# Interface review of a minibinder for ribosome-binding factor A

The target is ribosome-binding factor A from the Terrabacteria group.

Target sequence: MANRPGRIKALIERNIMDIVRSEIKDPKIGMVSVNEVDVNSDSTLAKVYVTFFASPHPHHAFEALKKKEGEVRTSLAKKMDLYKVPKVVFVYDESFERADRVEKALKKEEEDLRKLSEEK

Starting binder: MSEREKRLERMIRVLNRMLQNEREWLRENRGDSDEIKELRKQVKEEIREIERILRRLKKLLAQ

Backbone model:
Amino acid sequence: MANRPGRIKALIERNIMDIVRSEIKDPKIGMVSVNEVDVNSDSTLAKVYVTFFASPHPHHAFEALKKKEGEVRTSLAKKMDLYKVPKVVFVYDESFERADRVEKALKKEEEDLRKLSEEK
Amino acid sequence: MSEREKRLERMIRVLNRMLQNEREWLRENRGDSDEIKELRKQVKEEIREIERILRRLKKLLAQ
Repeated sequence: MANRPGRIKALIERNIMDIVRSEIKDPKIGMVSVNEVDVNSDSTLAKVYVTFFASPHPHHAFEALKKKEGEVRTSLAKKMDLYKVPKVVFVYDESFERADRVEKALKKEEEDLRKLSEEK
Repeated sequence: MSEREKRLERMIRVLNRMLQNEREWLRENRGDSDEIKELRKQVKEEIREIERILRRLKKLLAQ
């Protein structure tokens, strides 16, 4: 049934989040938030959207994290006991890098809605 | 579902994930060093801001 592929994707997502949180121990990377994992339809690629909270140098942390893509894939294979796991690619989630940036995006949505009402 | 509604729903999903990660960090990092205390303060402030944003997003989506 269609939900079986969805359940496998959800397990991949959860395991990637756990691996990044608990197994990546590089001080240059620091405090990572995995915000979204997008697994493609045949589960060959997982795009992992990340931000870094309470970090003075998030772009340096991201550069260090990208070097760990292979380690994350290896750990995923071990945790899931699968013949084939997706390739892992980290994507820096710039829209959500800090709460104040998200607040600016929200204020823009609120303002755009207000302007639409005024143009009637 | 409109593109605006899709954007708002994605923002809600991502913010809830960020809250989960930051709350978990607070549970795991309870040390008393000045560095940890300052980081905990920054994380708590960020959680409050995200919670405020989430309330506004949910209200906006309900309109």

All structures and binding effects described here come from computation, not measurement.

## The central face of helix 1

Step 1 changes binder Arg17 to Tyr and ranks lower than the starting design, which serves as the reference until a variant outranks it. Arg17 forms a salt bridge with target Glu13 and lies against target Met17 and Asn35. Tyrosine cannot supply that charge, a plausible cause, though the variant has no reliable docking to confirm it.

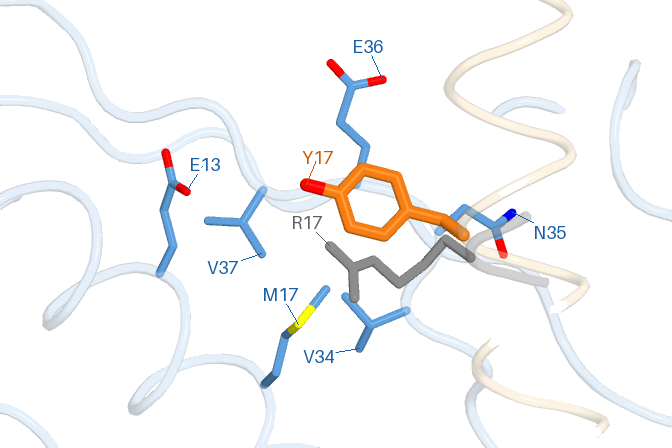
Binder Arg17 to Tyr, with the old side chain in gray, the new in orange, and target residues including Glu13, Met17 and Asn35 in blue. These views use one predicted model apiece and draw its polar contacts as dashes; the text follows the consensus of the predictions, so the two can differ.

Step 2 combines binder Arg17 to Lys with Glu24 to Arg, for a predicted loss. Lysine preserves the charge at 17, whereas Arg24 puts a positive group where glutamate paired with target Arg21. Repulsion is possible, but the complex is uncertain and neither replacement is tested alone.

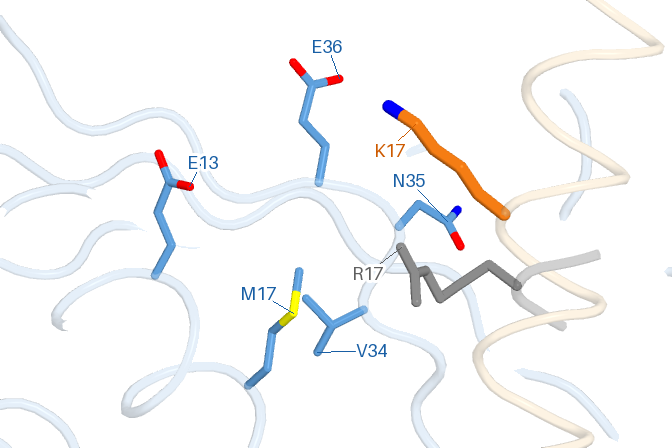
Binder Arg17 to Lys, near target Glu13, Met17 and Asn35.

In step 3, binder Leu15 to His and Glu24 to Arg together score below the reference. Leu15 rests against target Phe96 and Val102, a nonpolar patch that may suit histidine poorly. With no dependable placement, that effect cannot be separated from the charge reversal at 24.

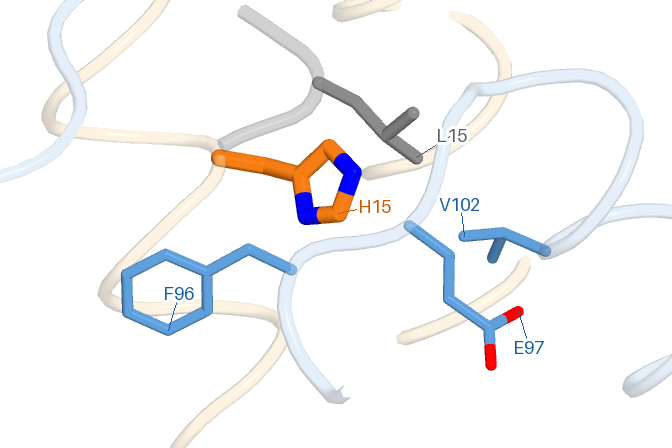
Binder Leu15 to His, with target Phe96, Glu97 and Val102.

Step 4, binder Val14 to His, is predicted to be damaging. Valine fits against target Asn35 and Phe96. A larger, more polar ring may be hard to accommodate there, although where the histidine settles is unresolved.

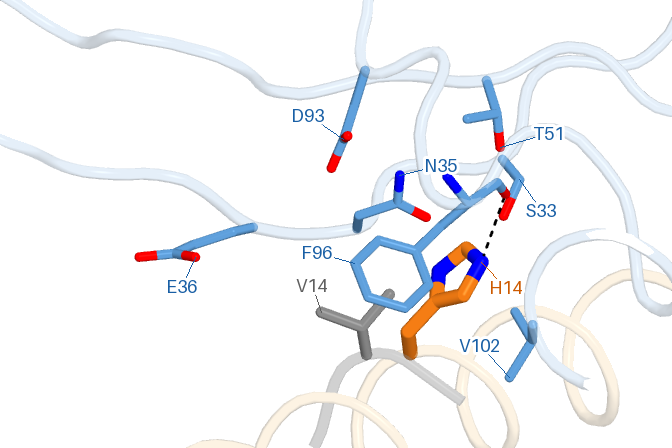
Binder Val14 to His, among target Asn35, Glu36, Asp93 and Phe96.

Step 5 pairs binder Met18 to Tyr with Trp25 to Ala and ranks lower. Met18 touches target Asn35 and Phe96, while Trp25 covers target Met31 and Phe53. Either a rigid ring at 18 or lost surface at 25 could be responsible; the variant's binding geometry remains unclear.

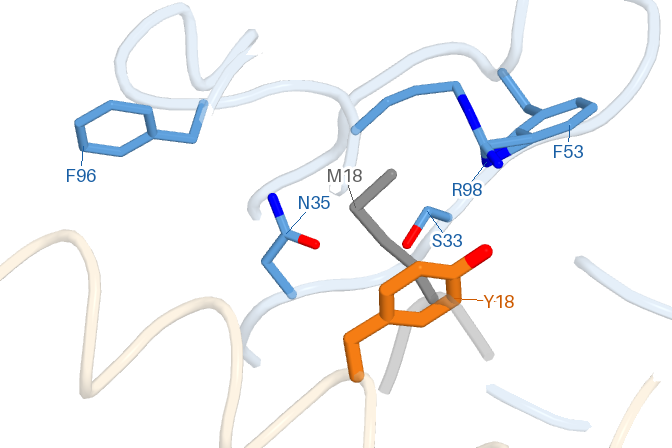
Binder Met18 to Tyr, near target Asn35, Phe53 and Phe96.

## The binder's ends and the target's C-terminal helix

Step 6 makes two binder replacements, Arg7 to Glu and Gln63 to Arg, and brings a large predicted gain. Both carry forward in the new reference. Arg7's salt bridge to target Glu109 disappears, and Glu7 finds no consistent partner. Position 63, which only brushed target Leu113, now grazes target Leu106 and Glu109.

These local contacts do not explain the gain, but the binder also moves. Its Arg4 and Leu8 leave target Glu109, its Met11 meets target Arg98 and Ala99, and its Val14 trades target Phe96 for Ser95. The new seating may be what helps, though neither replacement can be credited alone.

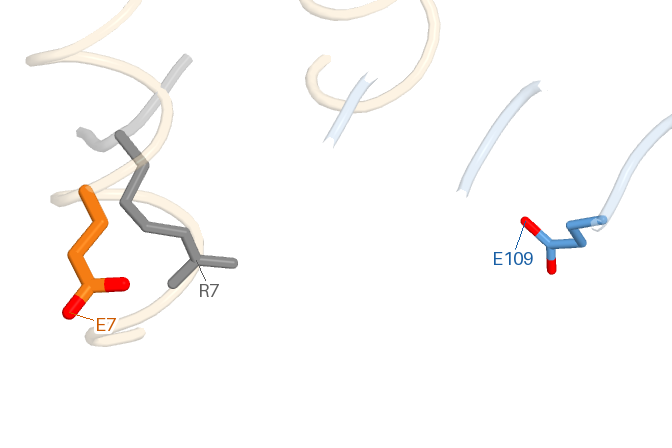
Binder Arg7 to Glu, with target Glu109.

## Around target Phe53

Step 7, binder Glu22 to Tyr, is predicted to be tolerated, ranking about level with the reference, and is not kept. Both side chains lean on target Phe53, so the aromatic ring apparently adds little to what glutamate provides.

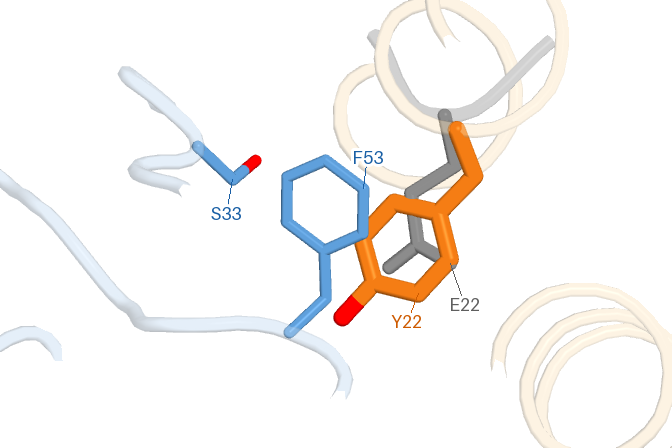
Binder Glu22 to Tyr, beside target Ser33 and Phe53.

With binder Glu46 to Leu in step 8, the modelled interface deteriorates. From helix 2, Glu46 touches target Phe53 and hydrogen bonds to the backbone of target Ala54. Leucine keeps only the ring contact. The binder shifts and its Asn21 loses a hydrogen bond to target Ser33, suggesting that Glu46 helps hold the helices in position.

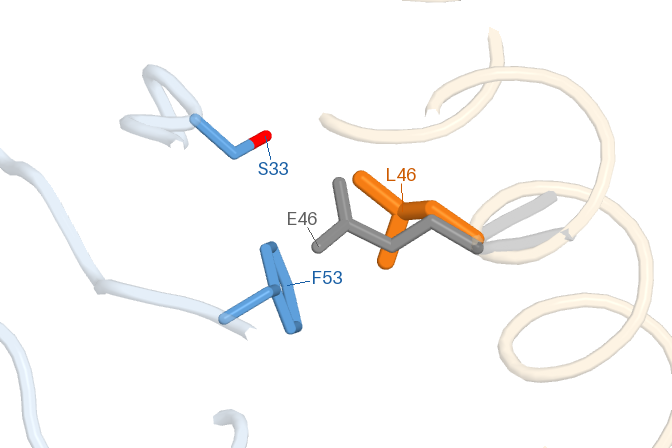
Binder Glu46 to Leu near target Ser33 and Phe53, with the old binder superimposed on the new pose.

Step 9 changes binder Trp25 to Val and scores far below the reference. Tryptophan spans target Met31 and Phe53, but valine reaches only Met31, and binder Val43 also parts from Phe53. Hydrophobic character without reach seems insufficient here.

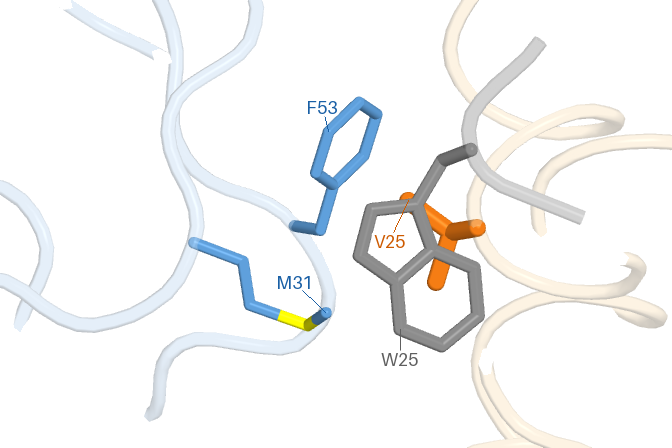
Binder Trp25 to Val, with target Met31 and Phe53.

## The target's helix and the neighbouring strands and loops

Step 10, binder Met11 to Trp, leaves the ranking essentially unchanged, so methionine stays. The indole retains target Arg98 and Ala99 and adds Ser95 and Val102. Meanwhile binder Leu57 loses target Ala99 and Val102, and binder Arg56 loses target Lys107. Gains on one helix may be offset on the other.

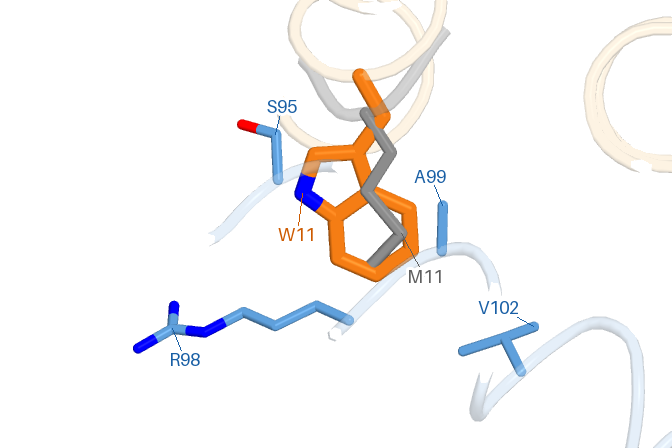
Binder Met11 to Trp, with target Ser95, Arg98, Ala99 and Val102.

Binder Glu46 to Val, in step 11, gives a predicted loss. Like leucine, valine contacts target Phe53 but cannot bond to the Ala54 backbone. The binder again moves, separating its Asn21 from target Ser33 and its Trp25 from target Met31. Two similar results point to the value of the polar group at 46.

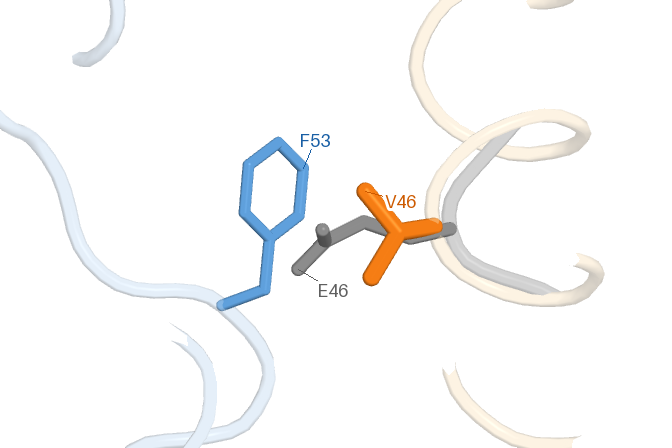
Binder Glu46 to Val beside target Phe53, with the old binder overlaid on the new pose.

Step 12 joins binder Trp25 to Pro with Leu60 to Phe and ranks much lower. Proline gives up target Met31 and Phe53, only skims target Arg21, and may distort helix 1. Phe60 meets target Leu106 just as leucine does. Step 9 makes position 25 the likelier cause, without clearing position 60.

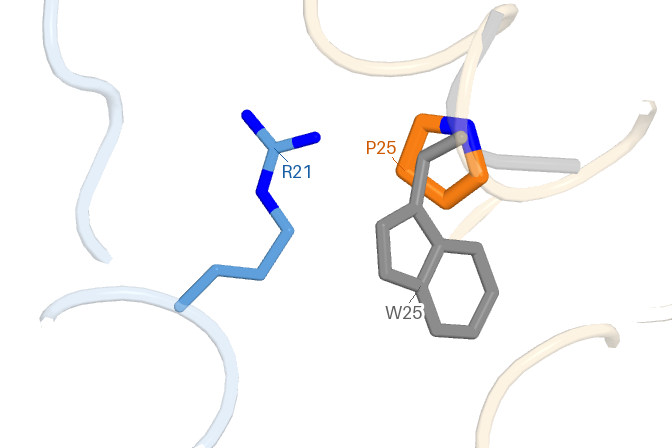
Binder Trp25 to Pro near target Arg21, with the old binder fitted onto the new pose.

In step 13, binder Met11 to Glu with Ile53 to Arg is predicted to be severely damaging. In the reference, Met11 lies on target Arg98 and Ala99, and Ile53 sits among target Phe96, Ala99, Asp100 and Glu103. Burying charges in these packed sites is probably costly, but the variant cannot be placed with confidence.

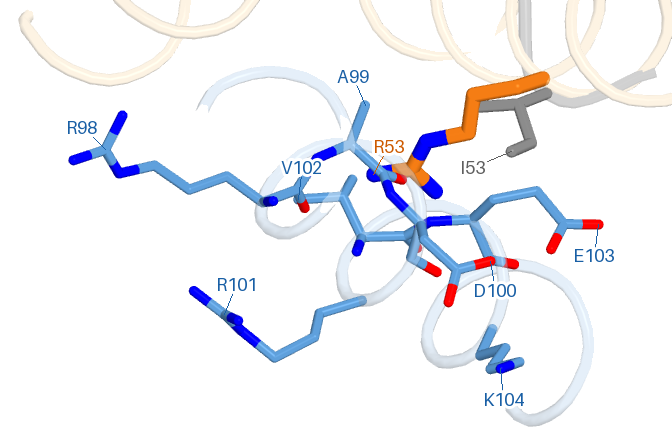
Binder Ile53 to Arg near target Ala99, Asp100 and Glu103, with the variant superimposed on the earlier pose.

Step 14 introduces binder Met18 to Asn and Leu39 to Ile, and the modelled interface deteriorates sharply. Position 18 exchanges its contact with target Phe96 for hydrogen bonds to target Asn35 and the Val34 backbone. Position 39 moves from target Met31 to Arg21 as the binder shifts. The new bonds apparently do not compensate for the disturbed packing.

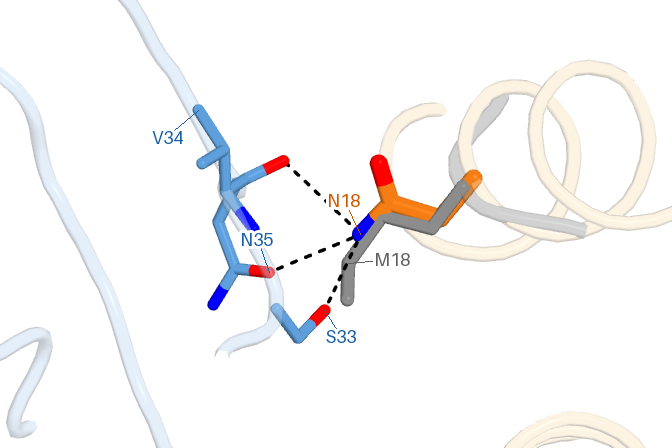
Binder Met18 to Asn with target Ser33, Val34 and Asn35, the old binder overlaid on the new pose.

Step 15, binder Val14 to Arg plus Glu46 to Val, produces a large predicted loss. Arg14 keeps target Asn35 and Ser95 and adds salt bridges to target Glu36 and Asp93. Val46 again lacks the bond to target Ala54, and the binder moves. The loss exceeds that of Val46 alone, so arginine may add a cost despite its salt bridges.

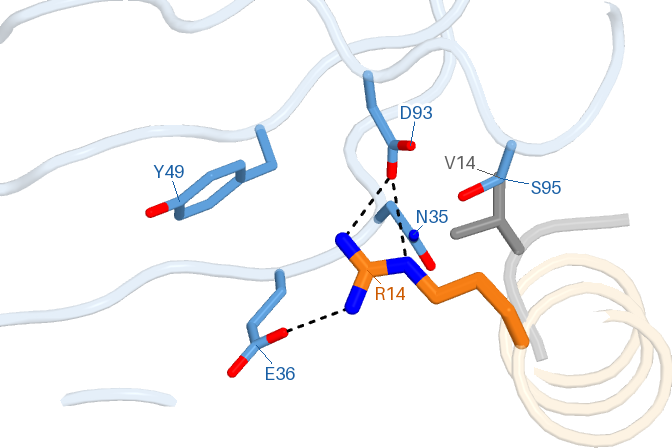
Binder Val14 to Arg, among target Asn35, Glu36, Asp93 and Ser95.

## The acidic stretch facing helix 2

Step 16, binder Arg56 to Ala, is predicted to be advantageous and becomes the reference. Arginine lies along target Glu103, Leu106 and Lys107, with salt bridges to Glu103 and Glu110. Alanine touches only Glu103. However, binder Lys59 now pairs with target Glu110, and binder Glu28 with target Arg21. A small, helix-favoring residue may let these other pairs form.

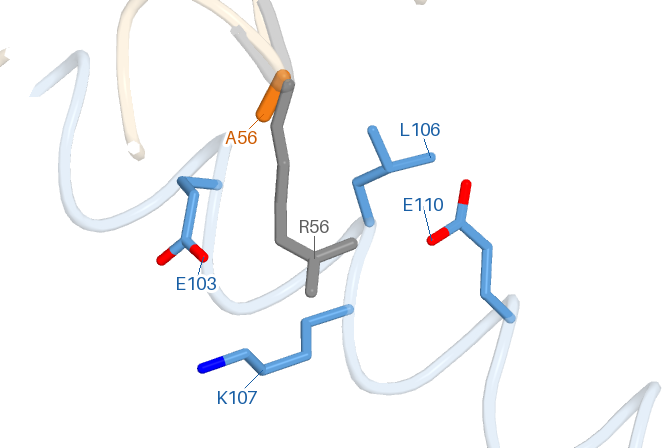
Binder Arg56 to Ala, with target Glu103, Leu106, Lys107 and Glu110.

## Between target Asn35 and Phe96

Step 17 combines binder Met18 to Arg with Glu22 to Pro and scores far below the reference. Met18 contacts target Asn35 and Phe96. Arginine keeps Asn35 but leaves Phe96, instead touching target Thr51, bonding to the Asp93 backbone and pairing with Glu97. Pro22 still meets target Phe53 but may strain helix 1. Either replacement could account for the drop.

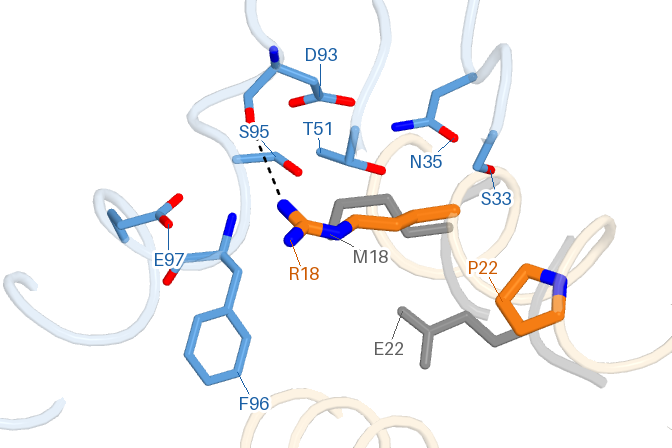
Binder Met18 to Arg and Glu22 to Pro, with target Asn35, Thr51, Asp93, Phe96 and Glu97.

## The interface as a whole

The best design is that of step 16, carrying Arg7 to Glu, Arg56 to Ala and Gln63 to Arg: MSEREKELERMIRVLNRMLQNEREWLRENRGDSDEIKELRKQVKEEIREIERILRALKKLLAR

It ranks far higher than the start, and its interface is confidently predicted. In this model, binder Glu7 forms a salt bridge with target Arg98, and binder Arg63 pairs with target Glu109 and Glu110. Neither pairing is established when those residues first appear in step 6.

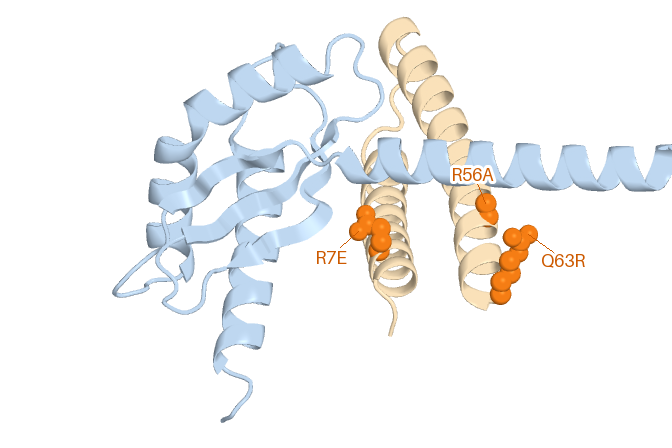
The final complex, with the target in pale blue, the binder in pale orange, and side chains that differ from the start as orange spheres.

The predictions favor a binder that covers two largely nonpolar patches. Target Met31 and Phe53 call for a broad side chain such as binder Trp25. Around target Phe96 and Ala99, the preferred designs retain hydrophobic binder residues at 11, 15, 18 and 53, though the evidence against polar residues there comes from paired replacements. Small, nonpolar Val14 is also worth keeping, while binder positions 11 and 22 accept aromatic rings without a predicted gain.

Around these patches, the models favor a hydrogen bond acceptor at binder 46 for the target Ala54 backbone, with binder Asn21 bonding to target Ser33 and Val34. At the edges, the best model places acidic binder residues at 24 and 28 opposite target Arg21 and at 7 opposite target Arg98. It has a small residue at binder 56, and basic ones at 59 and 63 facing the target's glutamates.

The predictions argue against shrinking binder Trp25, making position 46 aliphatic and, less directly, putting proline in helix 1 or charges in packed sites. Extra salt bridges or hydrogen bonds do not by themselves signal stronger predicted binding, particularly when contact with target Phe96 is given up.